User: The target is acyl dehydratase from Alphaproteobacteria.

Target sequence: MITFDDFRPGHIFGTAPVTLDDALFGKWTALFPDDAACAPDMPEGMIAVLVMNAYMELIAPRPPGNVHAGQTFALERLPKLGETVNTTITCTGKELRKGRRWLTLETRSHDDADNFLFSGEMRLIWAA

Starting nanobody, numbered sequentially along the chain: QVQLQESGGGLVQPGGSLRLSCAASGYTTGIAYDNWVRQAPGEGREWVSGILLYNGRTYYADSVKGRFTIARDNVKNTLYLLMDSLKSDDTAVYYCARQVLPKGLRYPTYYWGQGTQVTVSS

The predicted pose of the binder on its target:
């Protein structure tokens, strides 16, 4: 169980790969059919899928009751469908503020050739 | 493999200053995070400060913010901790640590130094 005390600013949690295969794209277009026209480019909205996949895989196990309080993205380029995206998570901040356990995590996503694709900032309230 | 060796510890009066050094040897590829962790007698390890090598961003524990400065000399492959306004609470063994996430691997490996004693007393 990852607690607030286990987070340290600068700590690297690891890298989670995701291949943008037909199954994943199909799940997305089932919810957002108009994004089928984005092929062969990954739809921009799928950035959130890749970031949340990395979070779920690398920041585990989690206590129940965490809050995803904010999210920003900085996009340089979108990958193409069929590519593998490697997302690395680091802790960039923690603060105990008025009884709430605030965390900031940075995600950085690269292709297999190590070209930068996009980054994100997750702001969380940690339950334990 | 990475090897880390701390130096610069010693006995100092309250209000004094010290500079710790951590010489690194060995090859590092991928993402790296250098940091200082301290352990007082009978206590658990307490993270002090860190620096992400790829962007130079620095971080500090609240207990040392404004008093300690972390820096890195990339040419000498050496990490520093400049400690000012030292207090008795800062007495501890100070460890240099490097977290490395090699390209193509999923999880980081941790490397630790042997530690250097800092004692703050009258």
């Amino acid at each position: 169980m990852i607690t607030f005390d286990d987070f340290r600013p600068g700590h690297i949690f690891g890298t989670a790969p995701v291949t943008l295969d037909d199954a994943l794209f199909g799940k997305w277009t089932a919810l957002f059919p108009d994004d089928a026209a984005c092929a062969p480019d990954m739809p921009e909205g799928m950035i959130a899928v890749l970031v949340m996949n990395a979070y779920m895989e690398l920041i585990a196990p989690r206590p129940p009751g965490n809050v995803h309080a904010g999210q920003t993205f900085a996009l340089e380029r979108l990958p193409k469908l069929g590519e593998t995206v490697n997302t690395t998570i680091t802790c960039t901040g923690k603060e105990l503020r008025k009884g709430r356990r605030w965390l900031t995590l940075e995600t950085r996503s690269h292709d297999d050739a190590d070209n930068f694709l996009f980054s994100g900032e997750m702001r969380l309230i940690w339950a334990a | 493999q990475v090897q880390l060796q701390e130096s610069g510890g010693g006995l100092v009066q309250p209000g004094g200053s010290l500079r710790l050094s951590c010489a690194a040897s060995g090859y590092t590829t991928g993402i790296a995070y250098d940091n200082w962790v301290r352990q007082a007698p009978g206590e658990g390890r307490e993270w002090v400060s860190g620096i992400l090598l790829y962007n130079g961003r620095t971080y500090y524990a609240d207990s040392v913010k404004g008093r300690f400065t972390i820096a890195r000399d990339n040419v000498k492959n050496t990490l520093y901790l400049l400690m000012d306004s030292l207090k008795s609470d800062d007495t501890a063994v100070y460890y240099c640590a490097r977290q490395v996430l090699p390209k193509g691997l999923r999880y980081p490996t941790y490397y630790w130094g042997q530690g250097t004693q800092v004692t703050v007393s009258s």

The structures and binding effects are all computed, and would take experiments to confirm.

What does Arg57Trp + Tyr107Ala do to the binder?

Reply: The modelled interaction gets much weaker. In the starting binder, Arg57 in CDR2 forms a salt bridge with target Glu106, and Tyr107 in CDR3 rests against target Leu58. With the charge and the tyrosine ring both gone, the candidate has no reliable placement on the target. Either substitution could be responsible, and neither is kept.

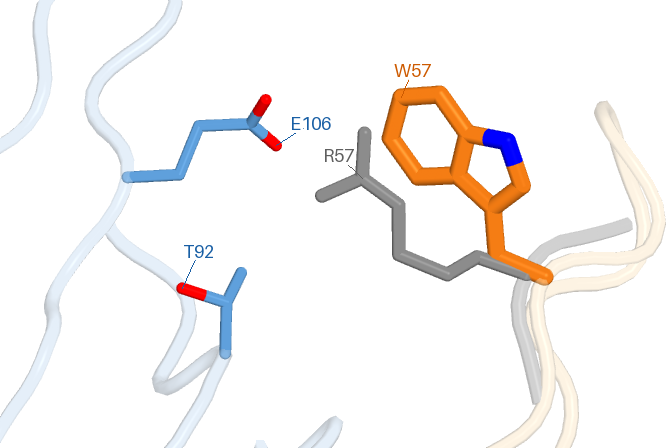
Arg57Trp is overlaid on the earlier design's pose, with the old side chain gray, the new one orange, and target Thr92 and Glu106 blue. Dashes in these pictures mark polar contacts in a single prediction; the text follows the consensus of the predictions, so the two can differ.

User: What about Ile31Leu in CDR1?

Reply: The predicted effect is positive. Ile31 touches target Ile12 and Thr88, whereas Leu31 keeps only the Ile12 contact. The contacts alone don't explain the gain, though leucine's different branching may fit that hydrophobic side chain better. This candidate becomes the parent sequence, the running best on which further substitutions are made and judged.

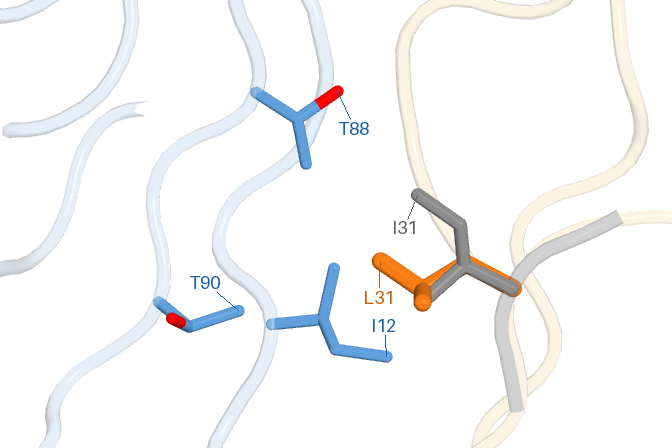
Ile31Leu is shown with target Ile12, Thr88 and Thr90.

User: How does Tyr54Phe + Tyr107Phe fare?

Reply: Its predicted effect is strongly negative. Tyr54 in CDR2 hydrogen-bonds to target Glu106 and lies against Arg108, while binder Tyr107 meets target Leu58. Phenylalanine preserves the rings, yet no dependable complex emerges. At least one hydroxyl seems to matter here, but the pair doesn't reveal which. The parent sequence stays.

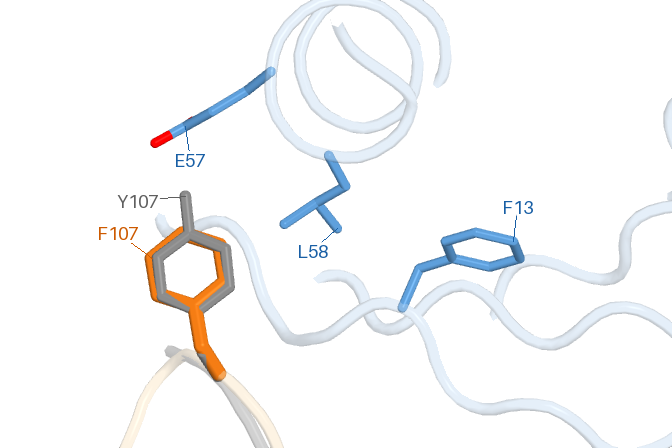
Tyr107Phe is shown with target Phe13, Glu57 and Leu58.

User: And Leu31Thr?

Reply: The modelled interaction gets weaker, so Leu31 stays. Threonine still touches target Ile12, and binder Leu52 gains a contact with target Thr90. A smaller, more polar side chain is probably a poorer partner for the nonpolar Ile12.

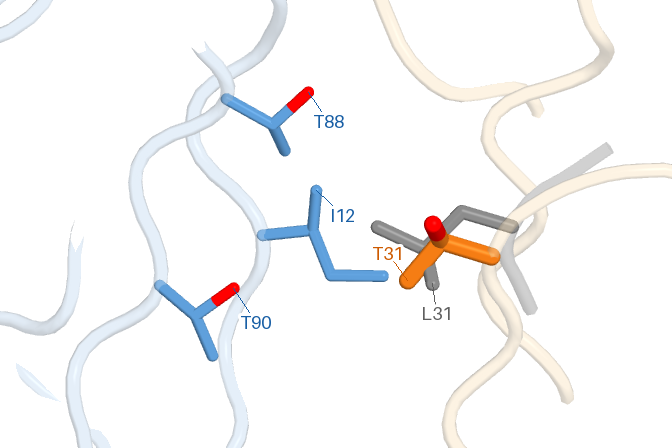
Leu31Thr appears with target Ile12, Thr88 and Thr90.

User: What happens with Tyr59Leu in CDR2?

Reply: There is a large negative predicted effect. Tyr59 lies across target Pro9, Gly10 and Thr92, and with leucine the binder cannot be placed confidently. A broad aromatic ring likely covers this proline and glycine loop in a way a branched side chain cannot. Tyr59 is retained.

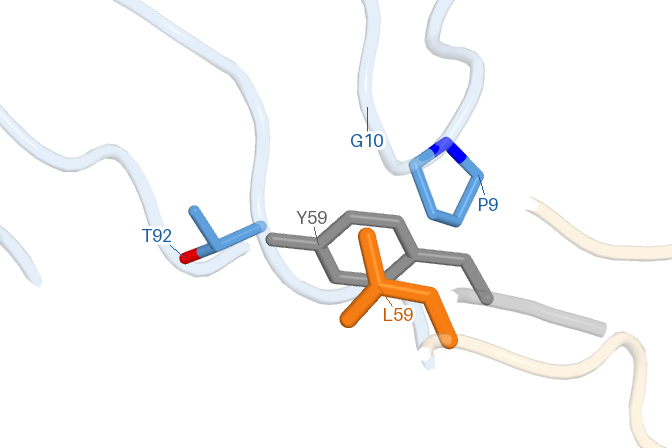
Tyr59Leu is shown with target Pro9, Gly10 and Thr92.

User: What about Tyr59Arg + Leu105Val?

Reply: The modelled interaction becomes far weaker, and both are dropped. Flexible, charged arginine replaces the ring over target Pro9, Gly10 and Thr92, while the original Leu105 in CDR3 only grazes target Thr15. The candidate has no trustworthy pose. Losing Tyr59 is the likelier cause, given the result with leucine there.

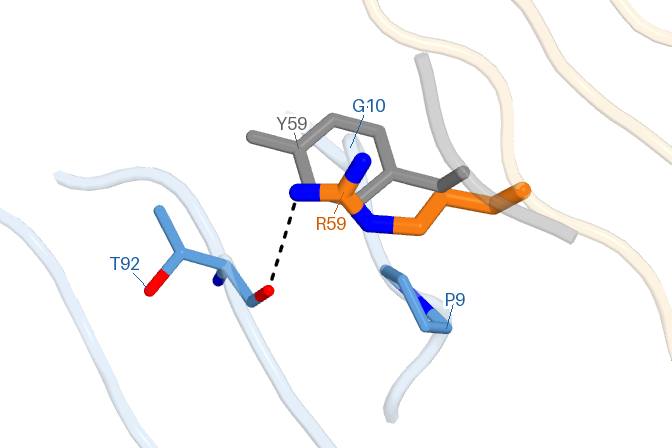
Tyr59Arg appears with target Pro9, Gly10 and Thr92.

User: And Leu105Val + Arg106Lys, both in CDR3?

Reply: The modelled interaction gets much stronger. Like arginine, Lys106 makes a backbone-to-backbone hydrogen bond with target Thr15 and a salt bridge with Glu57. It gives up contact with target Pro17 and settles against the helix residues Glu57 and Leu58. Val105, like leucine, only brushes target Thr15. Neither substitution can take the credit alone, and both enter the parent sequence.

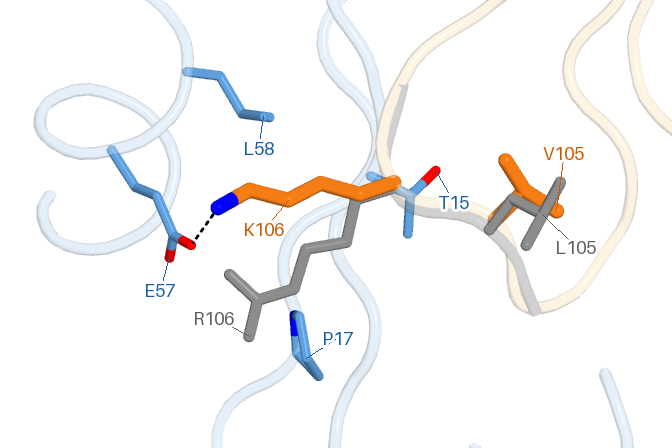
Leu105Val + Arg106Lys is shown with target Thr15, Pro17, Glu57 and Leu58.

User: What does Lys106Asn + Pro108Ile do?

Reply: The predicted effect is sharply negative. Asparagine is shorter and uncharged, so it cannot reproduce lysine's salt bridge to target Glu57. Pro108 only skims target Ile12, Phe13 and Gly14, but its rigidity may hold CDR3 in shape. Either loss could explain why no reliable pose appears, and neither substitution is kept.

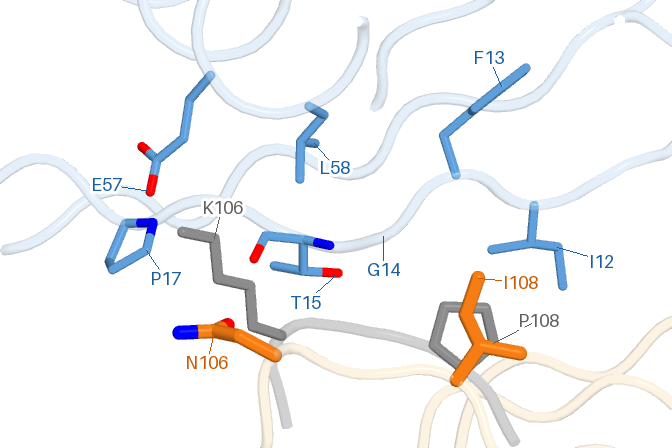
Lys106Asn + Pro108Ile is overlaid on the earlier design's pose, with target residues including Ile12, Thr15, Glu57 and Leu58.

User: How about Ala32Met + Lys103Tyr?

Reply: This pair weakens the modelled interaction. Position 32 in CDR1 hardly reaches target Ile12 with either side chain. In CDR3, Tyr103 keeps lysine's hydrogen bond to the backbone of target Asp112 and adds contact with Asp114, while binder Tyr54 gains a hydrogen bond to target Glu106. Those contacts don't explain the decline, though removing a positive charge near aspartates might. The parent sequence is unchanged.

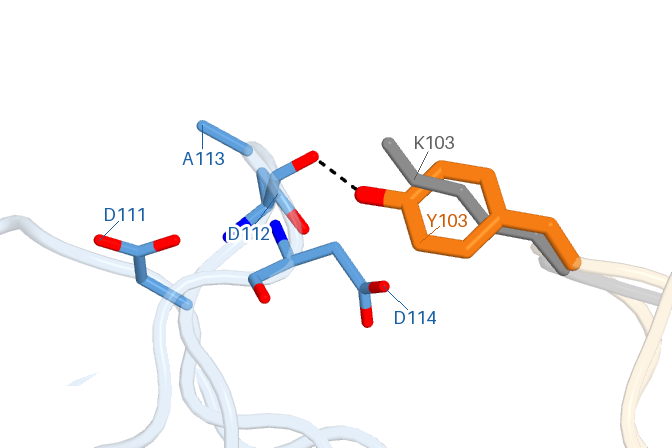
Lys103Tyr is shown with target Asp111, Asp112, Ala113 and Asp114.

User: What comes of Tyr54Gln + Tyr110Asp?

Reply: The predicted effect is positive, and both join the parent sequence. Beforehand, Tyr54 lies against and hydrogen-bonds to target Arg108, and Tyr110 in CDR3 touches target His11. Neither smaller, polar replacement makes a lasting target contact, so the contacts leave this gain unexplained.

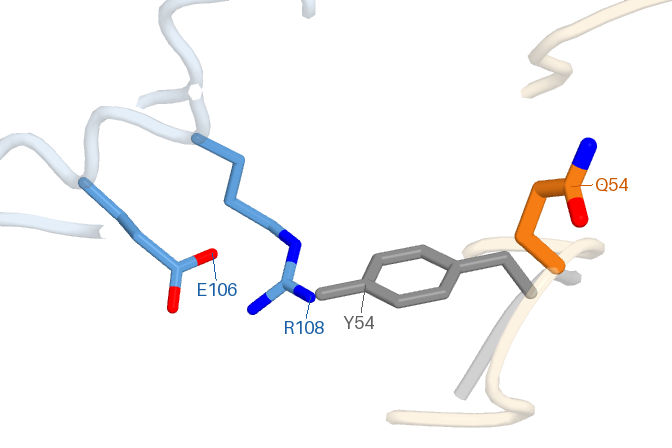
Tyr54Gln appears with target Glu106 and Arg108.

User: And Tyr33Val + Tyr59Arg?

Reply: The modelled interaction is much weaker. Tyr33 in CDR1 hydrogen-bonds to the backbone of target Pro9 and runs along Gly10, His11 and Ile12. Valine lacks both its reach and its hydroxyl, and arginine again removes the Tyr59 ring from the same target loop. The candidate has no convincing pose and is dropped, with the separate cost of Tyr33Val unknown.

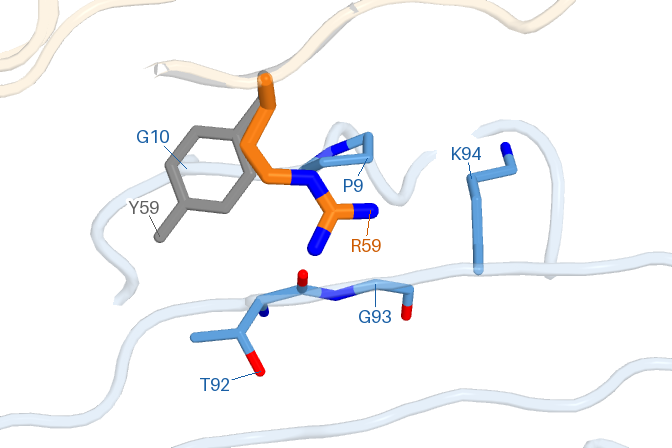
Tyr59Arg is overlaid on the earlier design's pose, with target Pro9, Gly10, Thr92, Gly93 and Lys94.

User: What about Leu31His + Tyr59His?

Reply: A strongly negative predicted effect leaves the parent sequence in place. His31 only grazes target Ile12 and Thr88, where leucine sits against Ile12. His59 keeps target Pro9 and Thr92 but loses Gly10, although binder Tyr33 gains packing against Pro9. Histidine may be too polar at 31, too small at 59, or both.

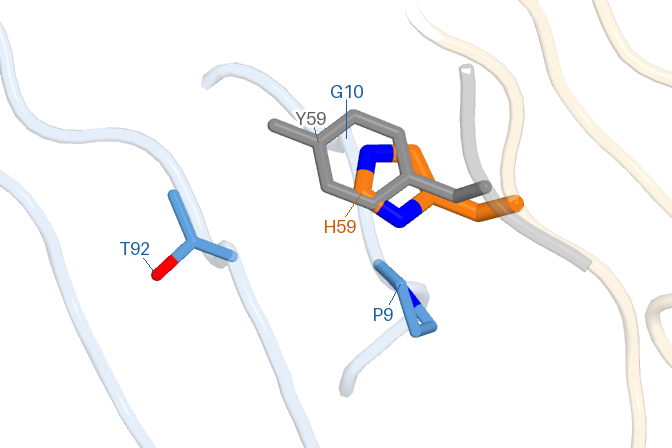
Tyr59His is shown with target Pro9, Gly10 and Thr92.

User: How does Leu31Glu + Leu101Thr compare?

Reply: It makes the modelled interaction far weaker. Leu31 and CDR3's Leu101 both press against target Ile12, with Leu101 also covering target Gly14. Their replacements make only glancing contacts, and binder Tyr33 loses its hold on Ile12 too. The polar side chains probably break up a hydrophobic cluster around that residue, and both leucines stay.

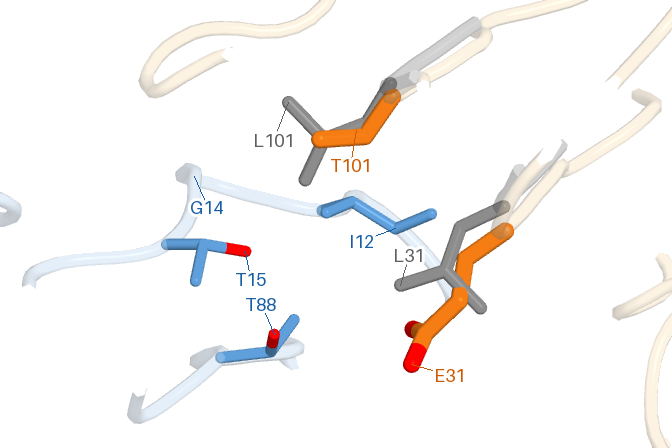
Leu31Glu + Leu101Thr appears with target Ile12, Gly14, Thr15 and Thr88.

User: What does Ala32Leu do alone?

Reply: The predicted effect is about neutral. Leucine, like alanine, scarcely touches target Ile12, so the added bulk seems to find nothing useful to cover. Ala32 stays.

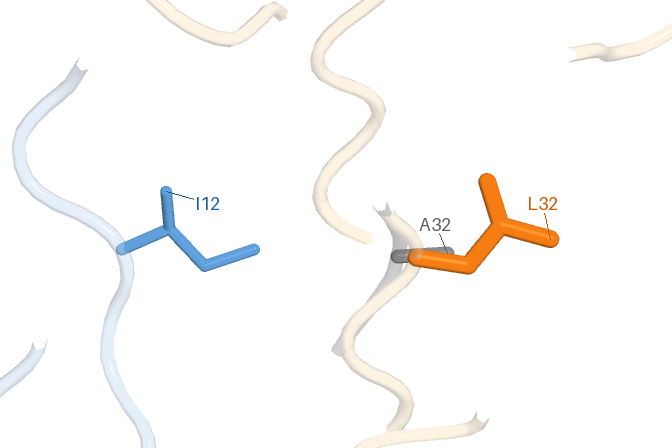
Ala32Leu is shown with target Ile12.

User: And Asn35Gln + Leu101Asn?

Reply: The modelled interaction gets weaker. Asn35 in CDR1 hydrogen-bonds to target Arg8, but the longer glutamine finds no steady partner. Asn101 keeps contact with target Ile12, loses Gly14 and hydrogen-bonds to the backbone and side chain of Thr15. Binder Pro108 also gains contact with target Phe13. These additions apparently don't repay the lost Arg8 bond, the reduced hydrophobic cover, or both, and neither substitution is kept.

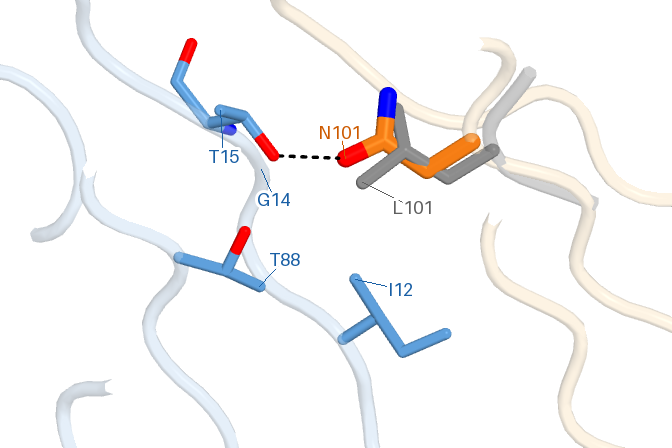
Leu101Asn appears with target Ile12, Gly14, Thr15 and Thr88.

User: What about Ala32Leu + Lys106Arg?

Reply: The modelled interaction is essentially unchanged, and the parent sequence stays. Position 32 still only brushes target Ile12. Arg106 keeps the backbone bond to target Thr15 and the salt bridge to Glu57, but loses lysine's packing against Glu57 and Leu58. Since Ala32Leu alone is about neutral, either positive residue seems acceptable at 106. Val105 may therefore contribute to the earlier gain, though it is never tested alone.

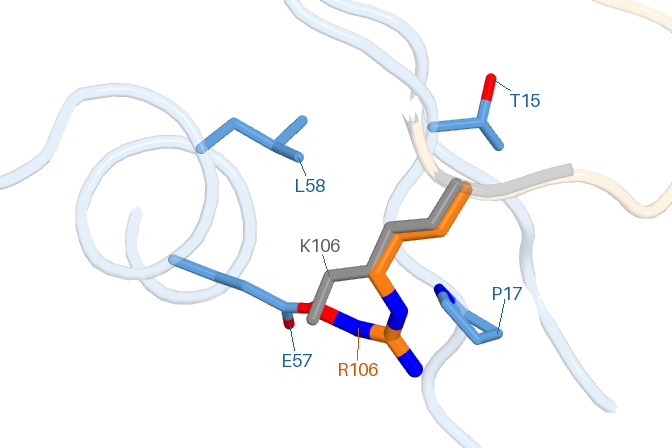
Lys106Arg is shown with target Thr15, Pro17, Glu57 and Leu58.

User: Which candidate is best overall?

Reply: It is the one carrying Ile31Leu + Tyr54Gln + Leu105Val + Arg106Lys + Tyr110Asp, whose modelled interaction is much stronger than the starting nanobody's.

Its sequence is: QVQLQESGGGLVQPGGSLRLSCAASGYTTGLAYDNWVRQAPGEGREWVSGILLQNGRTYYADSVKGRFTIARDNVKNTLYLLMDSLKSDDTAVYYCARQVLPKGVKYPTDYWGQGTQVTVSS

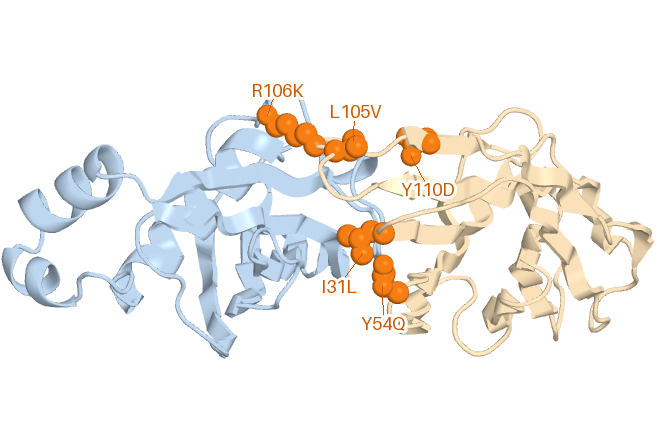
The final complex shows the target in pale blue and the binder in pale orange, with side chains that differ from the start as orange spheres.

User: What does this target want from a binder?

Reply: The predictions favor aromatic and hydrophobic cover along the target stretch from Arg8 to Gly14. The binder's Tyr33, Tyr59 and framework Trp47 gather around target Pro9, with Tyr59 the most directly supported. Binder Leu31, Leu52 and Leu101 surround target Ile12, while binder Asn35 and Gln99 add hydrogen bonds along the same stretch. Trp47, Leu52 and Gln99 are never varied, so their roles rest on contacts alone.

In CDR3, the predictions favor lysine or arginine at 106 facing target Glu57, and keeping Tyr107 against target Leu58 and Lys103 near target Asp112, along with Val105 and Pro108. That evidence comes from paired substitutions. Binder positions 54 and 110 accept smaller polar residues together, and leucine at 32 adds nothing evident.

The changes to avoid, by these predictions, are replacing Tyr59, putting polar side chains at 31 or 101, and removing the charge at 106 together with Pro108. Extra contacts alone are no guarantee of a stronger modelled interaction.